# Mutating a minibinder against an NADPH-dependent FMN reductase-like protein

The binder covers a mostly helical surface on an NADPH-dependent FMN reductase-like domain-containing protein from Bacteroidota. Aliphatic and aromatic side chains form a hydrophobic strip there, accompanied by several lysines, a glutamate and a loop asparagine.

Target sequence: MSQPLIILSSNRRNSNTEKFVKELYGDNPYHLINLLDHHIQPYSYGGVYSADDGFNEIVNVMLEHDDITFATPVYWYTMSGLLKTFIDRLTDIVTIDKEKGKQMKGKSISVIAAGSDLTLPEGFEIPFKLTALYFNMVFKGVTYKPFEEK

Starting binder, 92 residues: SEVERRLDEIREAARDGASADELVAALSEAARLAAGDPELRRRTRQAAEEVAHELQRREDAGEEAGEDTDEAWDEGTRFMDGVGPIIFFLVQ

A model of the two together, with the target as the first chain:
Amino acid sequence: MSQPLIILSSNRRNSNTEKFVKELYGDNPYHLINLLDHHIQPYSYGGVYSADDGFNEIVNVMLEHDDITFATPVYWYTMSGLLKTFIDRLTDIVTIDKEKGKQMKGKSISVIAAGSDLTLPEGFEIPFKLTALYFNMVFKGVTYKPFEEK
Amino acid sequence: SEVERRLDEIREAARDGASADELVAALSEAARLAAGDPELRRRTRQAAEEVAHELQRREDAGEEAGEDTDEAWDEGTRFMDGVGPIIFFLVQ
């Protein structure tokens, strides 16, 4: 019972990816989490992170939404490194915090992607589709827009 | 075809309670046999996804019965750990 959650993972403010999100939603409301506003440490065995690590805060927001959208540029044929760091941390909700992983069941994963190529790289969606399958979520697909730099 | 018969058997085994390890092993064999045929690779990927959903149904059944679902959750994640590389191998 909630508006869509958009997790934006561009490496810069006012990115083409963020512009594409705004274009798609127009005046329709959405909840935005910009990963640039959070400190997310790479996955570490043992699950010990500094007090300012923001991963668990983001997961708690995800649990309040039915529709999760990852918005990412296409860098080197795949998601941004910033997004990949976040995705790696999902290991915590499979292993040491399983109840949060179980609570993902039935939620949707969608992807909004922007890149310089005319078409989305083949196989780009596979990590997201497999992640959805892993958590018993529903993968809804990728919406892609090419952007010319100049 | 031999791959298609194996995939039907895998689906049946999943419904009949086969373990994650058994299902991964059977899918691995089907994937090896399908490697030279793009259509059979696609059907094998589809079967792997259907099996993942079938394992989800085991967790759903436990939840409806008021049972601890940790074992079913762990079985599903064990399946995904094994099948993920198989699906990746089958991508065109």

The binder meets this surface with helices 3 and 4. All structures and effects on binding described here are computed, not measured. Each step is made on the working design, the best so far, and compared with it.

1. R45E in helix 3 and G82V in helix 4 replace residues with no stable target contact. The model suggests that they leave affinity far lower, and both are dropped. No reliable pose emerges, so contacts cannot explain the loss, though valine might crowd a space that only glycine fits.

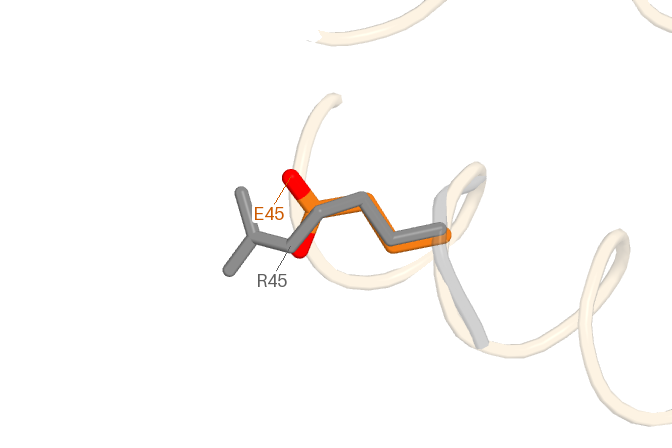
R45E overlaid on the earlier pose, with the old side chain gray and the new one orange; target residues, otherwise blue, are too distant to appear. In every panel, a dashed line is a polar contact in that particular model; the text goes by what most predictions agree on, which may be fewer bonds.

2. E49D shortens the helix 3 glutamate paired with target K129, while M80G removes a helix 4 side chain lying against target L133 and Y134. The binder ends up binding much worse in the prediction, and neither is kept. The variant cannot be placed with confidence. Glycine plausibly leaves a cavity and loosens the helix, and aspartate may fall short of the lysine.

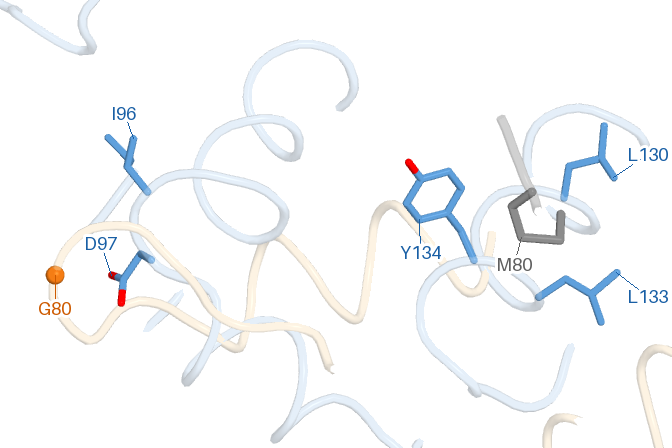
M80G overlaid on the earlier pose, with target L130, L133 and Y134.

3. E12R changes a helix 1 residue outside the interface, and Q56H a helix 3 glutamine resting on target N136. The pair is predicted to be strongly affinity-enhancing and enters the working design. H56 retains that packing and hydrogen-bonds to the target backbone at L133 and N136, while binder W73 gains a bond to the backbone of target V94. R12 has no steady partner, so histidine is the likelier cause, its rigid ring presenting polar atoms to the main chain.

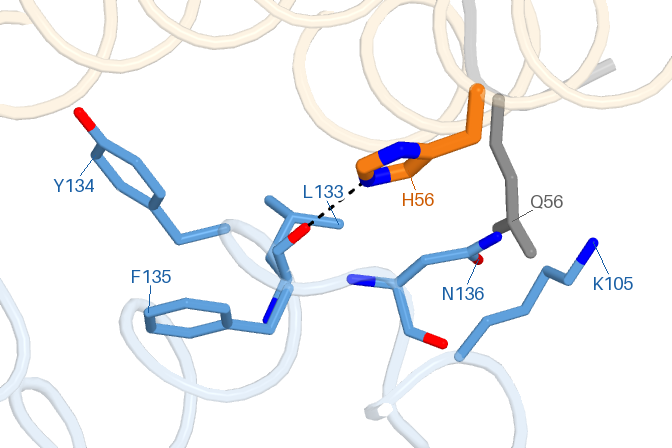
Q56H with target K105, L133, Y134, F135 and N136.

4. E49I replaces the glutamate that pairs with target K129 and touches L133; T69Q, in helix 4, replaces a threonine hydrogen-bonded to target K102. Were the binder to take on both, the expected result would be a large loss of binding, so they are set aside. I49 keeps only L133, and Q69 merely grazes K102. Losing polar bonds to both lysines is the probable cost.

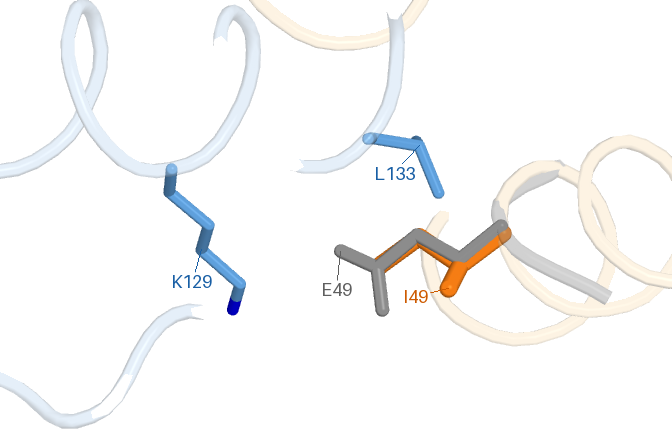
E49I with target K129 and L133.

5. D60E lengthens the helix 3 aspartate paired with target K105. D70S removes a helix 4 aspartate that pairs with target K102 but lies near the like-charged E99. Together they severely compromise modelled affinity and are discarded. E60 touches K105 and hydrogen-bonds to target N136, S70 has no lasting contact, and binder W73 leaves target F135. The lost salt bridges apparently outweigh any relief from repulsion.

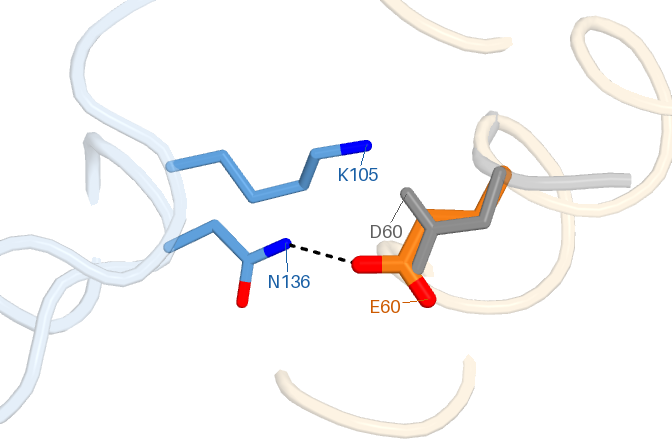
D60E with target K105 and N136.

6. H56Q reverts the backbone-bonding histidine, and E75Q neutralizes a helix 4 residue with no regular target partner. The computed effect is highly unfavorable for binding, and the working design stands. Q56 hydrogen-bonds to target N136, but the backbone bonds disappear, and binder W73 loses its bond to target V94 and its contact with F135. This supports histidine as the source of the gain in step 3.

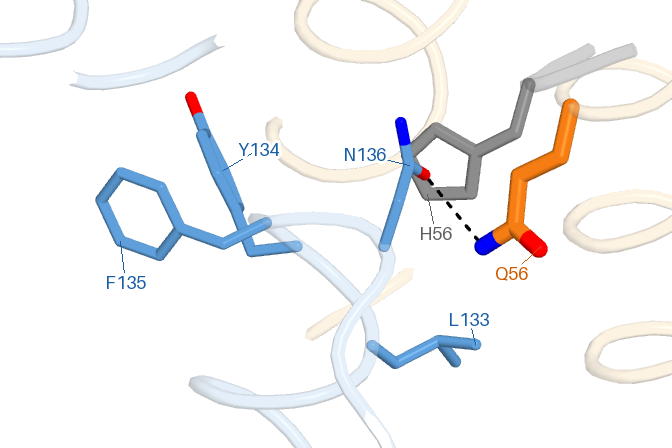
H56Q with target L133, Y134, F135 and N136.

7. E49F puts a ring in place of the acid paired with target K129, and E59Q alters a helix 3 residue that only brushes target K102. The model suggests lower affinity, and neither is retained. F49 lies against target K129, L130 and L133, and binder F88 picks up target P127. The extra packing seems not to repay the lost charge.

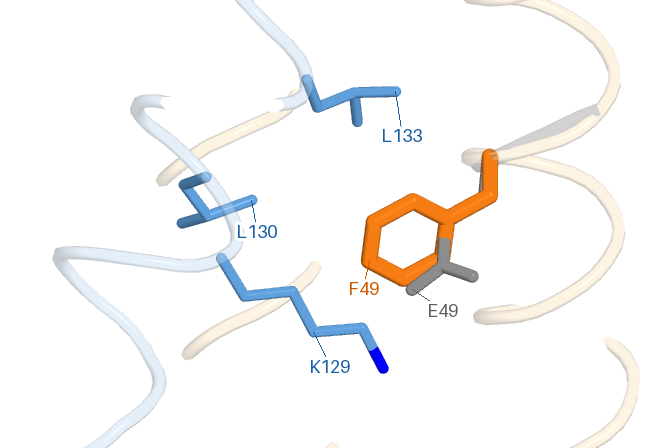
E49F with target K129, L130 and L133.

8. W73F and F88Y change two helix 4 aromatics. W73 sits among target V94, K98, G101, K102 and F135, and F88 covers target I126 and L130. The binder is predicted to bind about as well as before, and the working design is unchanged. Y88 keeps the same partners. F73 loses F135 and the V94 backbone bond, and binder T77 slips off V94, so the remaining aromatic packing may be what matters most.

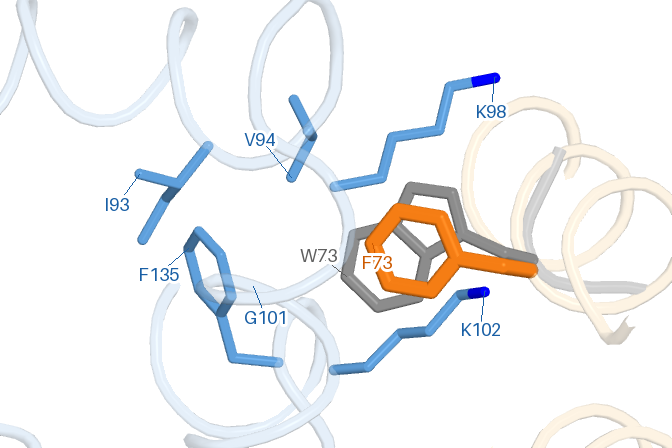
W73F with target V94, K98, G101, K102 and F135.

9. D37S changes a loop residue outside the interface, and H56F replaces the histidine bonded to the target backbone. The calculation marks the pair as affinity-reducing, and it is dropped. F56 rests on target L133 and N136 but cannot hydrogen-bond through its ring, suggesting that shape supplies only part of what histidine offers.

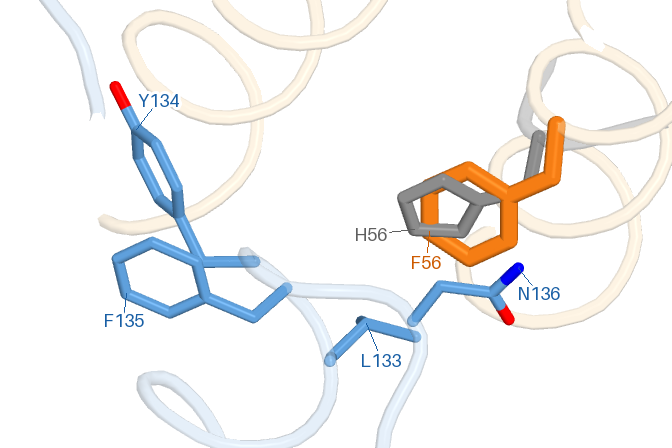
H56F with target L133, Y134, F135 and N136.

10. D70P and D81S remove helix 4 aspartates that respectively pair with target K102 and hydrogen-bond to target Y134. Adopting them would bring a large predicted loss of binding, so both aspartates stay. There is no dependable pose to inspect. Proline may distort the helix, on top of the removal of two acidic groups.

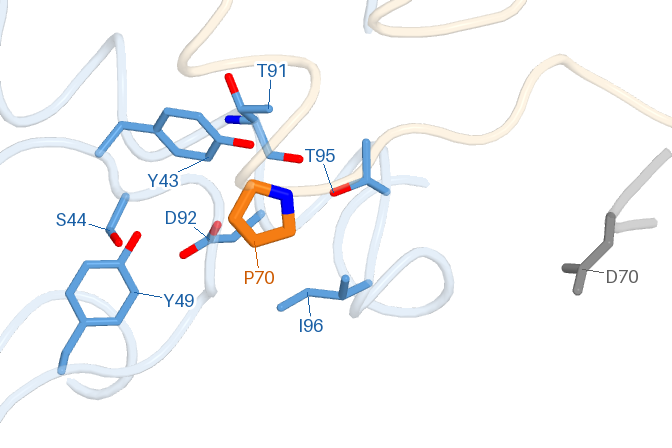
D70P overlaid on the earlier pose, with target Y43, S44, Y49, T91, D92, T95 and I96.

11. E49W replaces the acidic partner of target K129, and F88E puts a charge where phenylalanine covers target I126 and L130. Introduced together, they give a reduced computed affinity and are not kept. W49 touches K129 and L133 without a salt bridge, and E88 finds no steady contact. A carboxylate presumably suits that hydrophobic patch poorly.

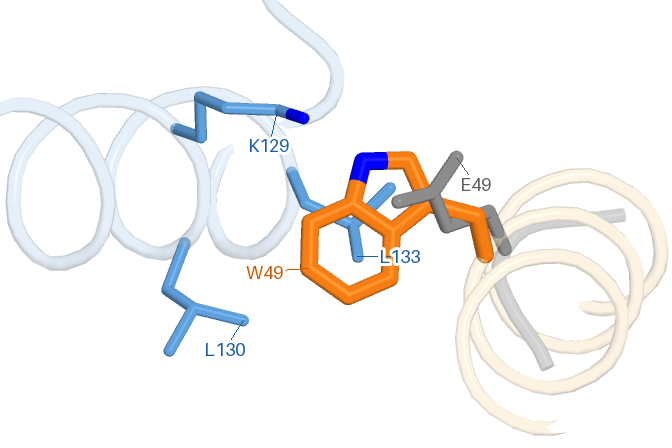
E49W with target K129, L130 and L133.

12. D70Q neutralizes the partner of target K102, and M80W enlarges the methionine against target L133 and Y134. The predicted effect is very unfavorable, and both are discarded. The binding mode is uncertain, so I can only speculate that tryptophan is too bulky here and that the missing charge adds to the cost.

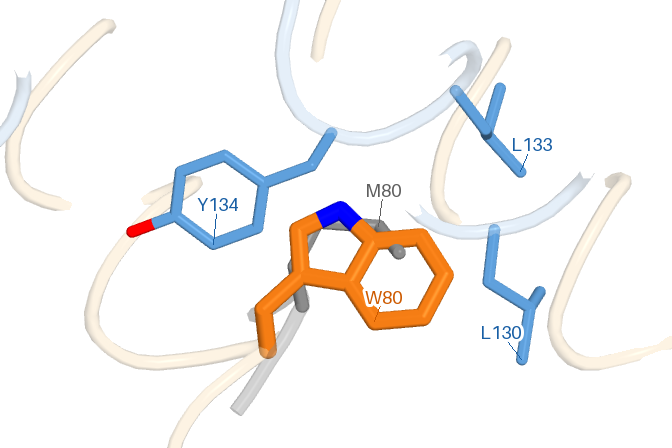
M80W with target L130, L133 and Y134.

13. D70Y replaces the same partner of target K102, alongside F88Y over target I126 and L130. The model puts affinity lower than before, so the working design stands. Y70 lies on target K98 and K102 and hydrogen-bonds to E99, and binder E59 now pairs with K102. However, target V94 loses its bond to W73 and its contact with T77. Y88 keeps its contacts and was tolerated in step 8, which points to D70Y.

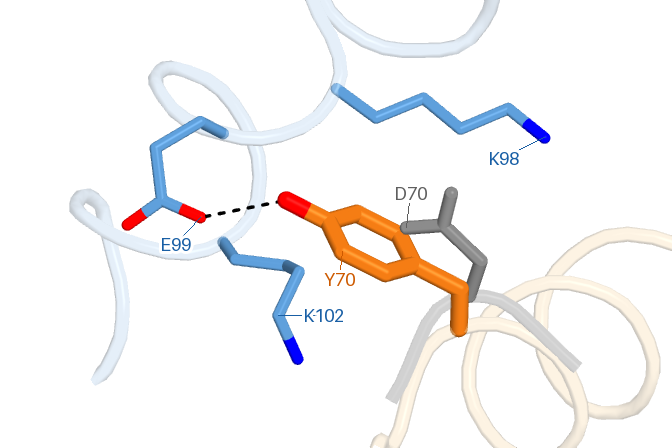
D70Y with target K98, E99 and K102.

14. E49Y removes the acid facing target K129, while H53E adds one a turn along helix 3, where histidine rests on target L133. The binder ends up with weaker predicted binding, and neither is kept. Y49 contacts K129 and L133, but E53 hardly reaches L133. The relocated charge apparently costs packing without replacing the salt bridge.

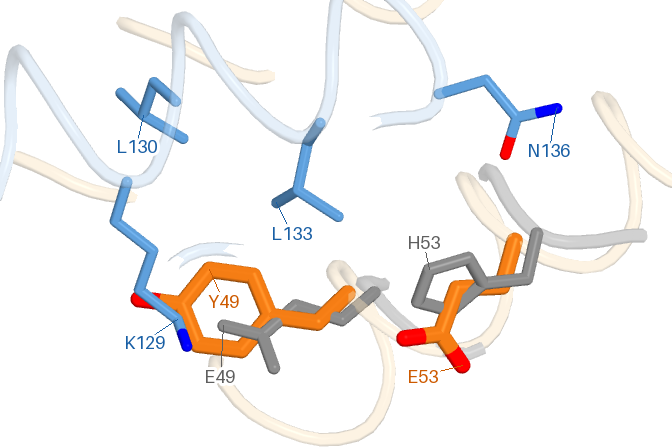
E49Y and H53E with target K129, L130, L133 and N136.

15. R45E reverses the charge of an arginine with no stable target contact, and V91A trims a helix 4 valine touching target I126. The pair is predicted to be affinity-enhancing and joins the working design. E45 forms a salt bridge to target K129 alongside binder E49, and A91 still reaches I126. The new charge pair is the likely benefit, though it is not isolated. This also casts suspicion on G82V in step 1.

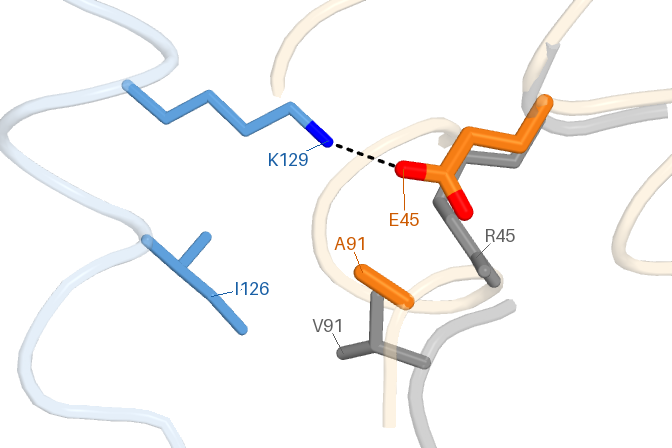
V91A and R45E with target I126 and K129.

16. A52R enlarges a helix 3 alanine set against target L133, and D74K reverses the helix 4 charge paired with target K98. Were the binder to carry them, a large loss of binding would be expected, so they are dropped. No trustworthy pose results. Arginine may not fit, and lysine would probably repel K98.

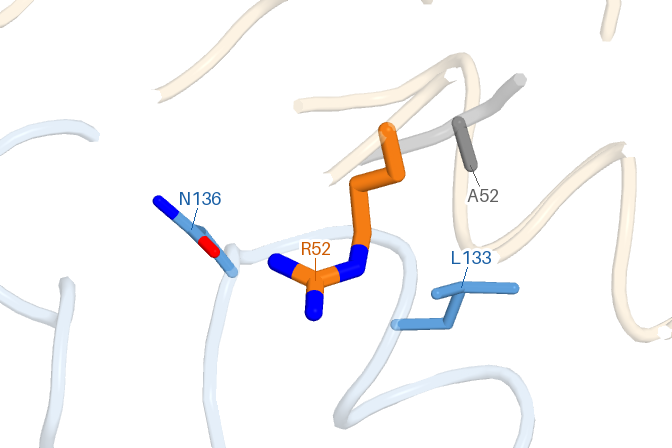
A52R overlaid on the earlier pose, with target L133 and N136.

17. E49Y replaces one of the acids on target K129, and H56Q the histidine bonded to the backbone of target L133. Modelled affinity is badly compromised, and neither is retained. Y49 touches K129 and L133, while Q56 only rests on target N136. Binder E45 also loses its salt bridge, W73 its bond to target V94, and T77 its V94 contact. The damage seems to spread across both helices.

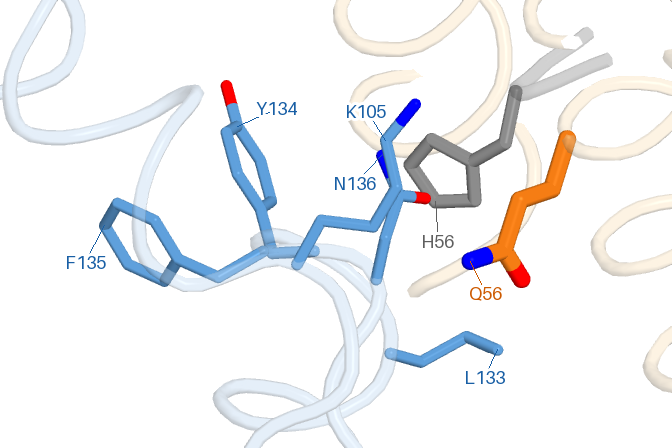
H56Q with target K105, L133, Y134, F135 and N136.

18. E45F replaces the newer partner of target K129, and D70E lengthens the aspartate paired with target K102. The computed effect is strongly unfavorable, and both are rejected. F45 lies against target I126 and K129, and E70 switches to target K98. Binder W73 loses its bond to target V94 and its contact with F135, and T77 leaves V94. Charge at 45 and side-chain length at 70 may both matter.

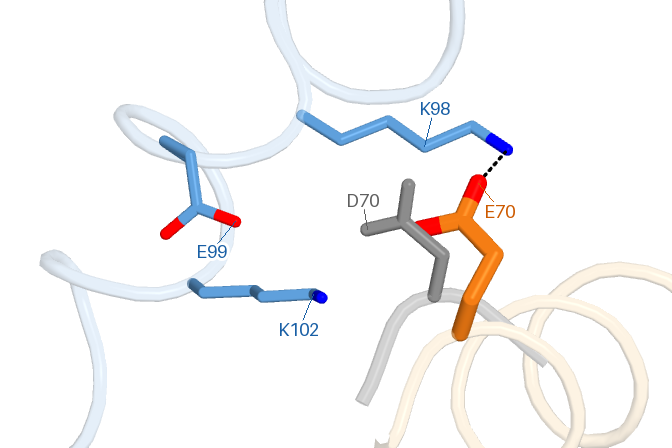
D70E with target K98, E99 and K102.

The best design carries E12R, R45E, Q56H and V91A, and is predicted to bind far better than the starting one.

Final sequence: SEVERRLDEIRRAARDGASADELVAALSEAARLAAGDPELRRRTEQAAEEVAHELHRREDAGEEAGEDTDEAWDEGTRFMDGVGPIIFFLAQ

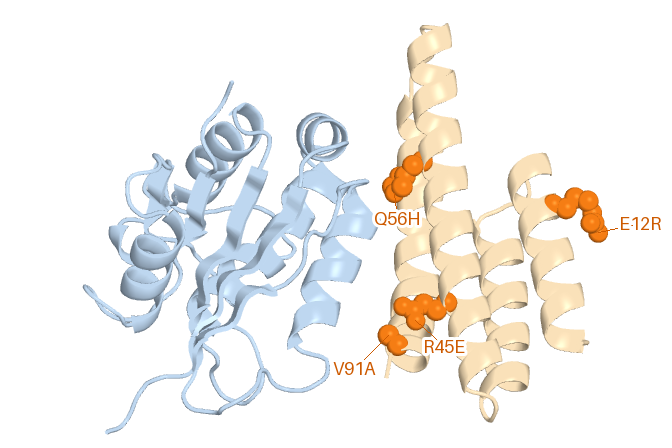
The final complex, with the target pale blue, the binder pale orange and the side chains that differ from the start as orange spheres.

For this target, the predictions favor a binder that covers the hydrophobic strip and meets the lysines with acids: E45 and E49 for target K129, D60 and E63 for K105, D70 for K102, and D74 for K98. Histidine is preferred to glutamine or phenylalanine at binder position 56, probably for its hydrogen bonding to the target backbone. Binder T69 and D81 add hydrogen bonds to target K102 and Y134.

The packing comes from binder A52, H53 and M80 around target L133, T77 against V94 and Y134, an aromatic ring at 73, and I87, F88 and A91 over target I126 and L130. Phenylalanine at 73 and tyrosine at 88 appear tolerable together.

The predictions argue against trading lysine-facing acids for hydrophobic bulk, changing their length or reversing their charge. They also disfavor an acid at 88, large residues at 52, glycine or tryptophan at 80, proline at 70 and valine at 82. Since the mutations all come in pairs, these preferences are inferences, best supported at the repeatedly varied positions 49, 56 and 70.